Mutations in a minibinder against a putative pyruvate, phosphate dikinase regulatory protein from Lactobacillales

Target sequence, possibly one domain of the protein: MNTNPVIYVLSDSIGETAQKVVSAVLVQFPTLKITDIRRHPFIEDKMMLNEILNEALKENGVIVHTLVTAEFVDLVTNFCQDTGLSFVDVMSPLTKVLHAKTGIAPKEEPGALHKLDEHYFRRVSAIEFAVKFDDGKDPRSFLLADYVILGISRTSKTPLSMYLANKNYKVANLPLIPEASLPKELFEIDPAKIIGLTSSPEALMKIRTSRLKSLGLNEDSSYSSKERVIEELAYSAKLYSQLGIKVIDVEHRAIEETAALICELP

Starting binder, 85 residues: NEDEEYEEFAISLFKLLVRFLILIEELGVTSEEQFKKEFEQFFKYRGKKNSEIYDKIYKLLAKKFKENGSITFDDLIEVYMEIFN

The predicted pose of the binder on its target:
Amino acid sequence: MNTNPVIYVLSDSIGETAQKVVSAVLVQFPTLKITDIRRHPFIEDKMMLNEILNEALKENGVIVHTLVTAEFVDLVTNFCQDTGLSFVDVMSPLTKVLHAKTGIAPKEEPGALHKLDEHYFRRVSAIEFAVKFDDGKDPRSFLLADYVILGISRTSKTPLSMYLANKNYKVANLPLIPEASLPKELFEIDPAKIIGLTSSPEALMKIRTSRLKSLGLNEDSSYSSKERVIEELAYSAKLYSQLGIKVIDVEHRAIEETAALICELP
Amino acid sequence: NEDEEYEEFAISLFKLLVRFLILIEELGVTSEEQFKKEFEQFFKYRGKKNSEIYDKIYKLLAKKFKENGSITFDDLIEVYMEIFN
């Protein structure tokens, strides 16, 4: 008999529900000394999930999960049934009863509870929005965002977006690349929500050179590299003028200073 | 190109660090031992090809955790800017 099994808490979101269930159950076993709880939140792909399941099998552990997508639920169930690995599907028993009683199928949407109680989970919801819609992914998100951040490479769009999200703003961003088409949604939102970032060619080249050096690559400050940065800055400046949006120079500014300039605007 | 790949990696890692911060805040982590355990568990299957960078990040964050008893969002920004900028 193993009196100290490893408990694996799996979630496709932050894992609060599964953790609370485990904690509540362990209170009923005061003589157990569970010392090893391994948490895997934000499970998004099958390869990661399979690696976790294989570890849990090697450890002869216990799976406790709140996965909501049928694909992941079936993967865990089939693995555990085929191998004999102990597991608990926290969500499916209630989901199945509700489906049978109502005839209504579940949404299977990770993190849906957070959307229902946005006030309680405002920061988490804003951060997950910024993660999901970073790098111009799904520009329909611009319609839902509080701010849309534009910038060429190395203008710190993502750290800024995350900083604002940590302050409860829904932020999307879009990398500006001269060869890329602009999404139509950019022209459909209030320009007051759009912020353009800029810097000097010298500052951007310094960042690039530093990164290449840290990778052990040559410091090749070729004329064509600087010429490309100048081209990108010129492209962005033209776009910012066309859109009539606020432009913030991020050279010599900490991210919190840039964020303060954004939040001061009407 | 190599500069674009580096930036994509840096951004992806920063997003993971923000999610890690949310996790340790939810758990109420107060000990260095638990901080180390949670960091190792969280990243075990998310970045094993770049272990050197993760070791450097861990050392920087562990130092801030030891000094302050917690990790803040500003600490993540500082670590990101130090390593990738």

The site runs from a strand-and-loop region around target residues 36–44, across helices bearing I127, V131, P159 and M162, to target R154, R208 and R211. Binder helix 1 spans the site, helix 2 and the loop after it meet the strand region, and helix 4 lies against target Y163 and I255. All structures and outcomes described here are computational predictions, and none has been checked by experiment. Each variant is made from the running best and compared with it. Mutations are always in the binder, and because they come in pairs, neither member can be assigned the outcome alone.

With R19I+I22T, both in helix 1, the modelled interaction gets weaker. Binder R19 forms salt bridges with target E44 and E128 and packs against target F42; isoleucine keeps only the packing. Binder I22 rests on target I14 and I127, whereas the smaller, more polar threonine touches I14 and Y120. Removing a positive charge from between acidic residues probably costs something, as may the reduced hydrophobic cover. The starting design remains the running best.

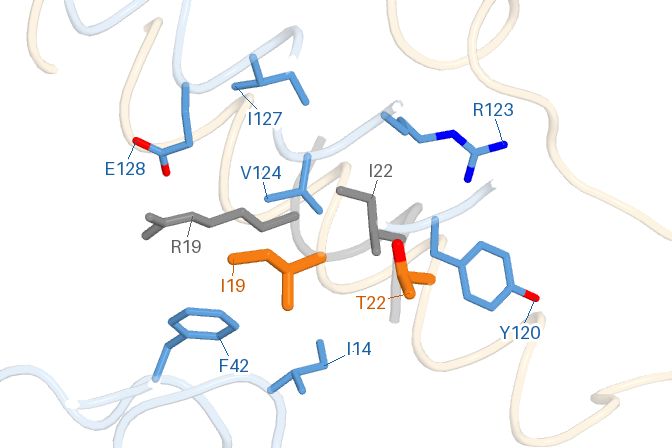
R19I+I22T near target F42, I127 and E128, with old side chains in gray, new ones in orange and target residues in blue. In every panel, a dashed line is a polar contact in that particular model; only those that persist from model to model count as bonds in the text.

R46I+F73A makes the modelled interaction much weaker. In the running best, R46, in the loop after helix 2, hydrogen-bonds to the backbone of target P41 and lies against M48, while F73 in helix 4 covers target M162, Y163 and N166. The variant cannot be placed reliably, so its contacts are unknown. Isoleucine has no side-chain hydrogen-bond donor and alanine has little bulk, suggesting that two separate supports are lost together.

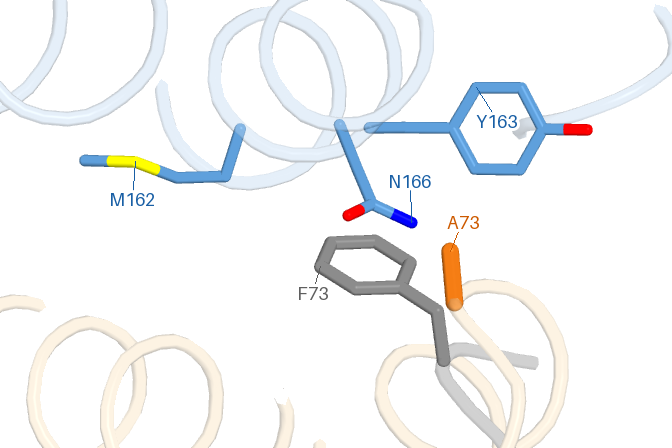
F73A beside target M162, Y163 and N166.

The modelled interaction weakens with Y6W+R19N, both in helix 1. Binder Y6 lies against target R211 and L215 and hydrogen-bonds to S214. This variant's placement is also uncertain. Tryptophan may be too bulky at position 6, and asparagine, like isoleucine before it, lacks the charge with which R19 engages target E44 and E128.

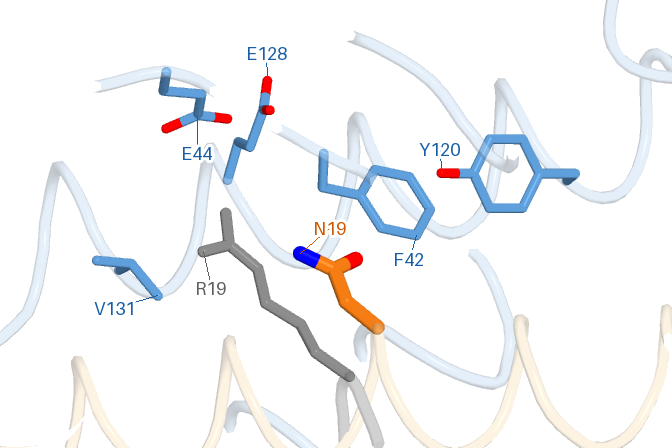
R19N with target F42, E44 and E128.

E7M+E25S, again in helix 1, gives a weaker modelled interaction. Binder E7 hydrogen-bonds to target S153 and the R154 backbone and forms a salt bridge with R211, while E25 pairs with target R123. The binder shifts, leaving M7 grazing target V131 and S25 without a stable partner. New packing elsewhere, including binder I11 on target V131, apparently does not make up for removing acids that face arginines.

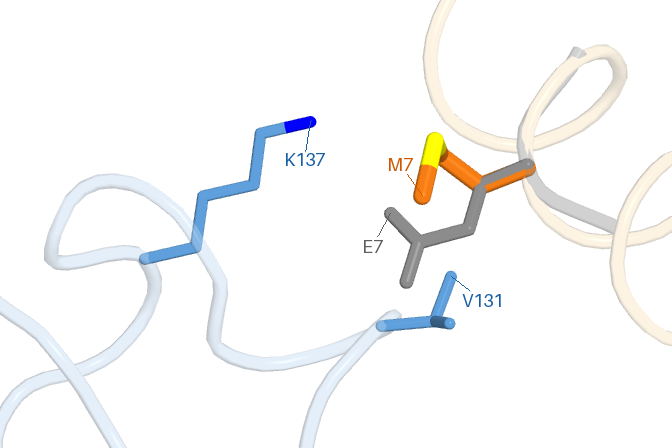
E7M near target V131 and K137, with the old binder superimposed on the new pose.

For V18R+F42A, the modelled interaction is far weaker. V18 in helix 1 sits against target I127 and M162, and binder F42 in helix 2 against target P41. No dependable pose emerges for the variant. A long, charged arginine is probably hard to accommodate on that hydrophobic surface, and alanine cannot supply the flat ring that stacks well on proline.

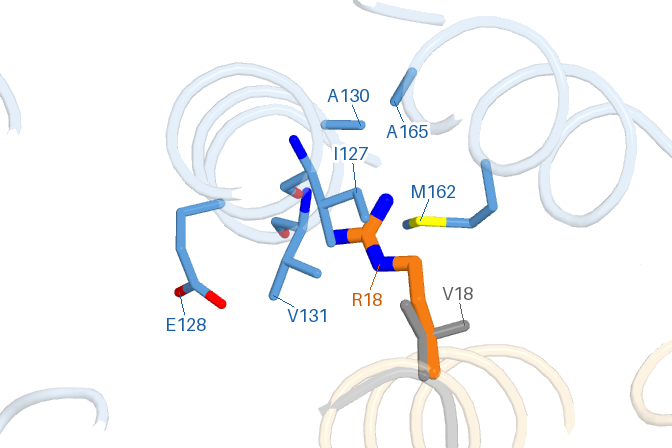
V18R among target I127, V131 and M162, with the variant superimposed on the earlier design's pose.

F14M+K44R weakens the modelled interaction. F14 in helix 1 covers target P159 and M162, but methionine holds no consistent contact. In helix 2, arginine preserves the salt bridge of binder K44 to target E55 and is no longer close to the similarly charged target R38. Binder E7 also loses its links to the target R154 backbone and R211. Loss of the rigid aromatic ring is the likelier cause.

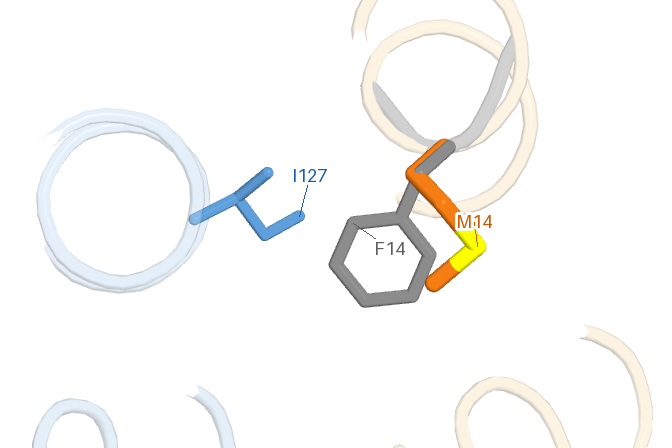
F14M near target I127, with the old binder superimposed on the new pose.

L21I+F84L also yields a weaker modelled interaction. L21 in helix 1 only brushes target R123, and isoleucine has no lasting contact. F84 in helix 4 hydrogen-bonds through its backbone to target R211, which leucine merely skims. The binder shifts, and its E7 loses hydrogen bonds to target S153 and R154. Since neither original side chain packs appreciably on the target, the effect may be indirect, through the binder's own packing.

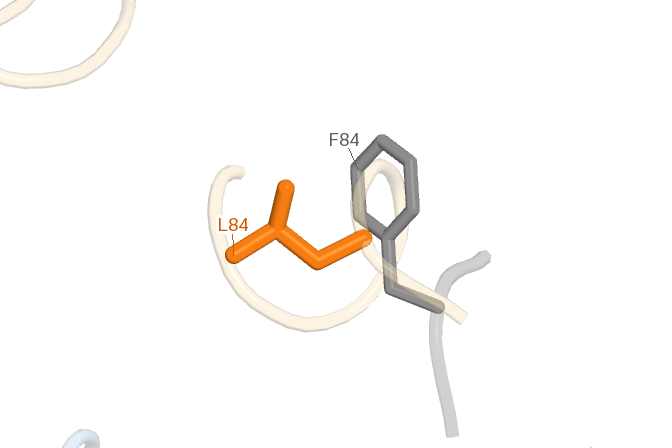
F84L, with no target residue close enough to be drawn.

With D74L+I77R in helix 4, the modelled interaction gets weaker. D74 hardly reaches target Y163, and its leucine replacement packs against target E256. I77 contacts target Y163 and I255, whereas arginine retains only I255. The exchange plausibly mismatches both positions, putting a hydrocarbon beside an acid and a charge on a hydrophobic patch.

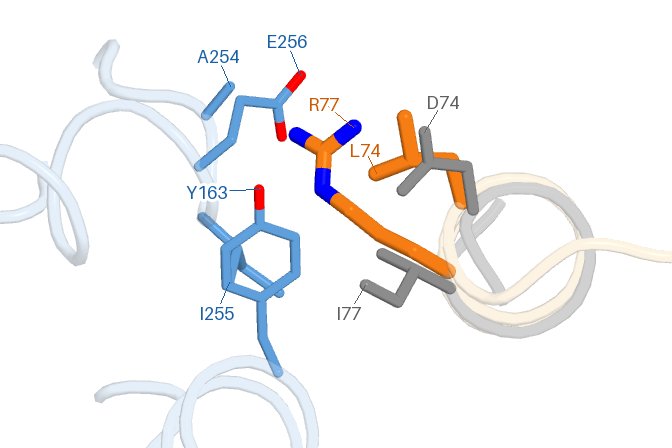
D74L+I77R near target Y163, I255 and E256.

Y6F+F73M strengthens the modelled interaction. In helix 1, F6 keeps the packing on target R211 and L215 but, lacking a hydroxyl, gives up the S214 hydrogen bond. In helix 4, M73 retains target M162 and N166 and loses Y163. Binder F14 gains contact with target T158, while binder E7 and N85 lose polar links to R211. These contacts do not readily explain the gain, although both residues, unlike the earlier tryptophan and alanine, stay close to the original size. The variant becomes the running best.

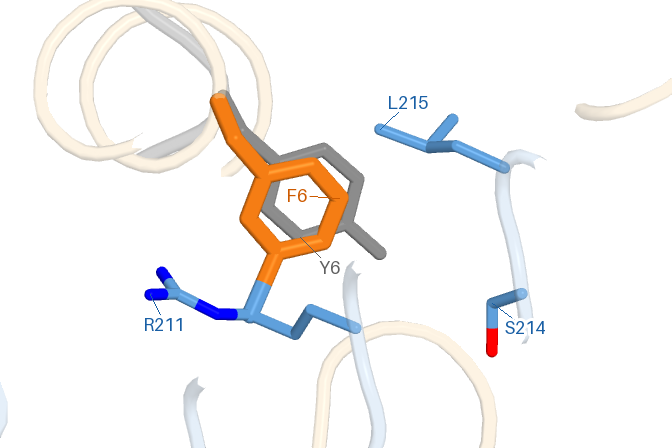
Y6F against target R211, S214 and L215.

The modelled interaction becomes much weaker with K15A+K44Q. K15 in helix 1 lays its chain against target V131 and M162 and forms a salt bridge with D134; alanine only grazes V131. In helix 2, glutamine replaces the salt bridge to target E55 with a hydrogen bond. Binder V18 and I22 also lose contact with target M162 and I14, respectively. Losing both charge pairs along with the packing of K15 probably accounts for the drop, and neither mutation is kept.

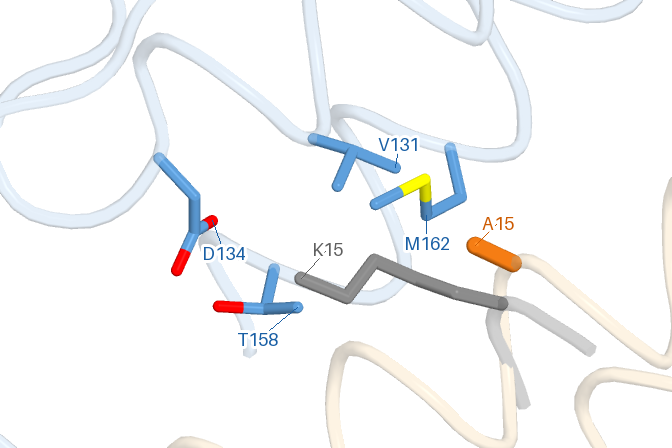
K15A with target V131, D134, T158 and M162.

D3E+E7D, near the start of helix 1, makes the modelled interaction stronger. By now, binder D3 forms salt bridges with target R154, R208 and R211, and E7 engages S153 and R154. The longer E3 keeps the R154 and R208 bridges and reaches target L212. The shorter D7 leaves S153 but pairs with both R154 and R211. Binder M81 also gains packing on target P159 and I255. Unlike E7M, these mutations preserve charge, and the exchanged lengths may fit the arginine cluster better. Both are carried forward.

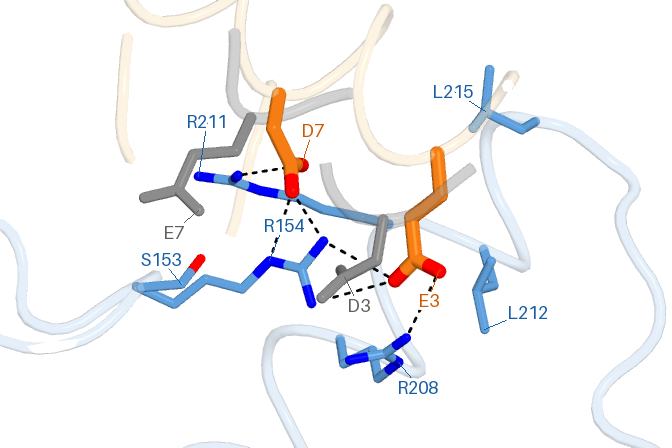
D3E+E7D among target R154, R208, R211 and L212.

E2A+I11D, both in helix 1, gives a stronger modelled interaction. Binder E2 lies against target L217, whereas alanine just brushes L215. D11 packs on target T158 as I11 does, without forming a salt bridge. Elsewhere, binder F6, K15 and M73 gain contact with target S214, T158 and Y163, respectively, while other packing is lost. The mutated residues' own contacts offer no clear explanation. This variant is the new running best.

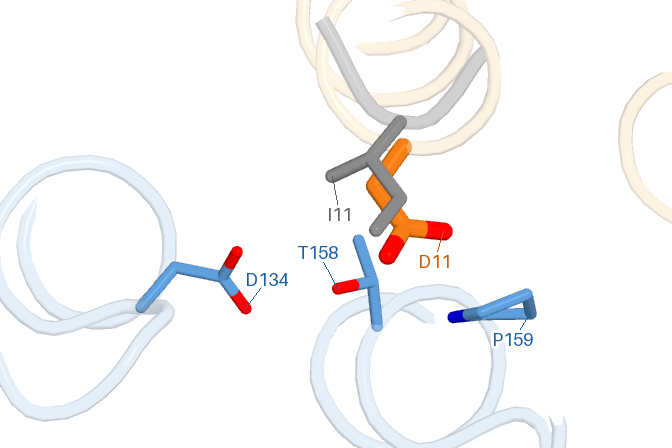
I11D near target D134, T158 and P159.

The modelled interaction is essentially unchanged by E26M+K37R. E26 in helix 1 touches target I14 and sits close to the similarly charged E16; methionine removes that pairing and extends the packing to target G15 and Q19. K37 in helix 2 forms a salt bridge with target D36 and a hydrogen bond to the I37 backbone, and arginine sustains neither. A gain and a loss may cancel. The running best stays as it is.

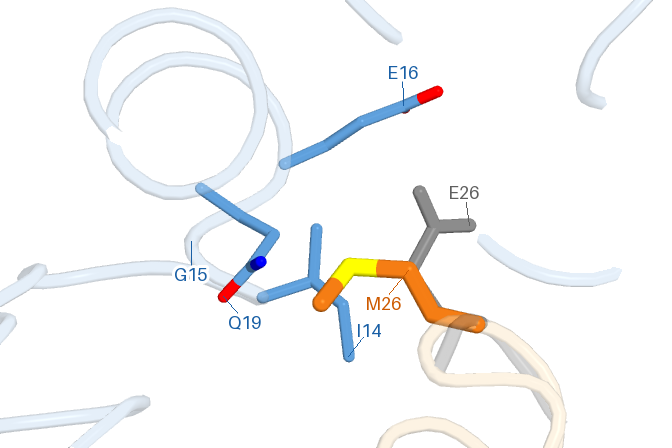
E26M beside target I14, G15, E16 and Q19.

V18I+K44R leaves the modelled interaction weaker. In helix 1, I18 contacts target I127 and M162 just as valine does, and R44 in helix 2 keeps the bridge to target E55. Binder K37 loses its hydrogen bond to the target I37 backbone. The contacts explain little, though position 18 may have limited room. K44R has appeared in two weaker variants, but never alone, and neither mutation is adopted.

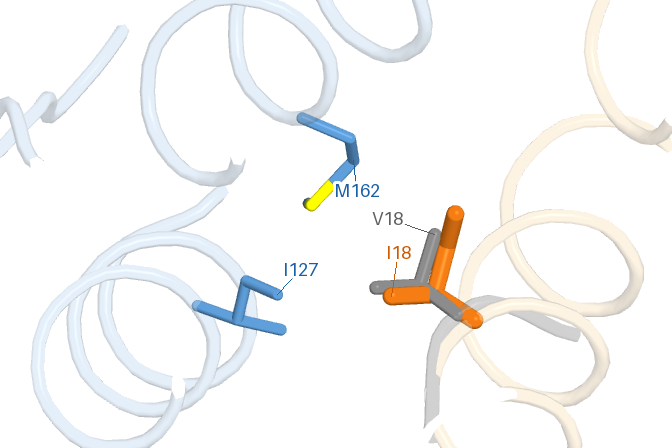
V18I against target I127 and M162.

The best design overall carries E2A+D3E+Y6F+E7D+I11D+F73M. Its modelled interaction is much stronger than that of the starting binder, and its interface is predicted with confidence.

Final sequence: NAEEEFDEFADSLFKLLVRFLILIEELGVTSEEQFKKEFEQFFKYRGKKNSEIYDKIYKLLAKKFKENGSITMDDLIEVYMEIFN

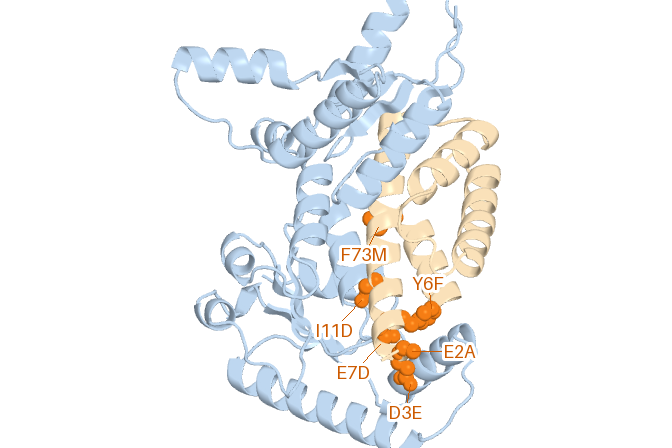
The final complex, with the target in pale blue, the binder in pale orange and side chains that differ from the start as orange spheres.

For this target, the predictions favor a hydrophobic center flanked by matched charges. The center uses aromatic binder F14 on target P159 and M162, compact V18 on I127 and M162, and I22 on I14 and I127. Binder F6, F42, M73 and I77 extend the packing to target L215, P41, Y163 and I255, respectively. Acids at binder positions 3 and 7, preferably glutamate and aspartate in that order, suit target R154, R208 and R211, and binder E25 suits target R123. Binder K15, R19 and K44 supply positive charge for target D134, E44/E128 and E55, respectively, while binder K37 and R46 hydrogen-bond to the target backbone. With the caveat that every mutation is assessed in a pair, the predictions argue against neutralizing these charge pairs, placing arginine at binder position 18 or 77, enlarging position 6 to tryptophan, or cutting position 42 or 73 down to alanine.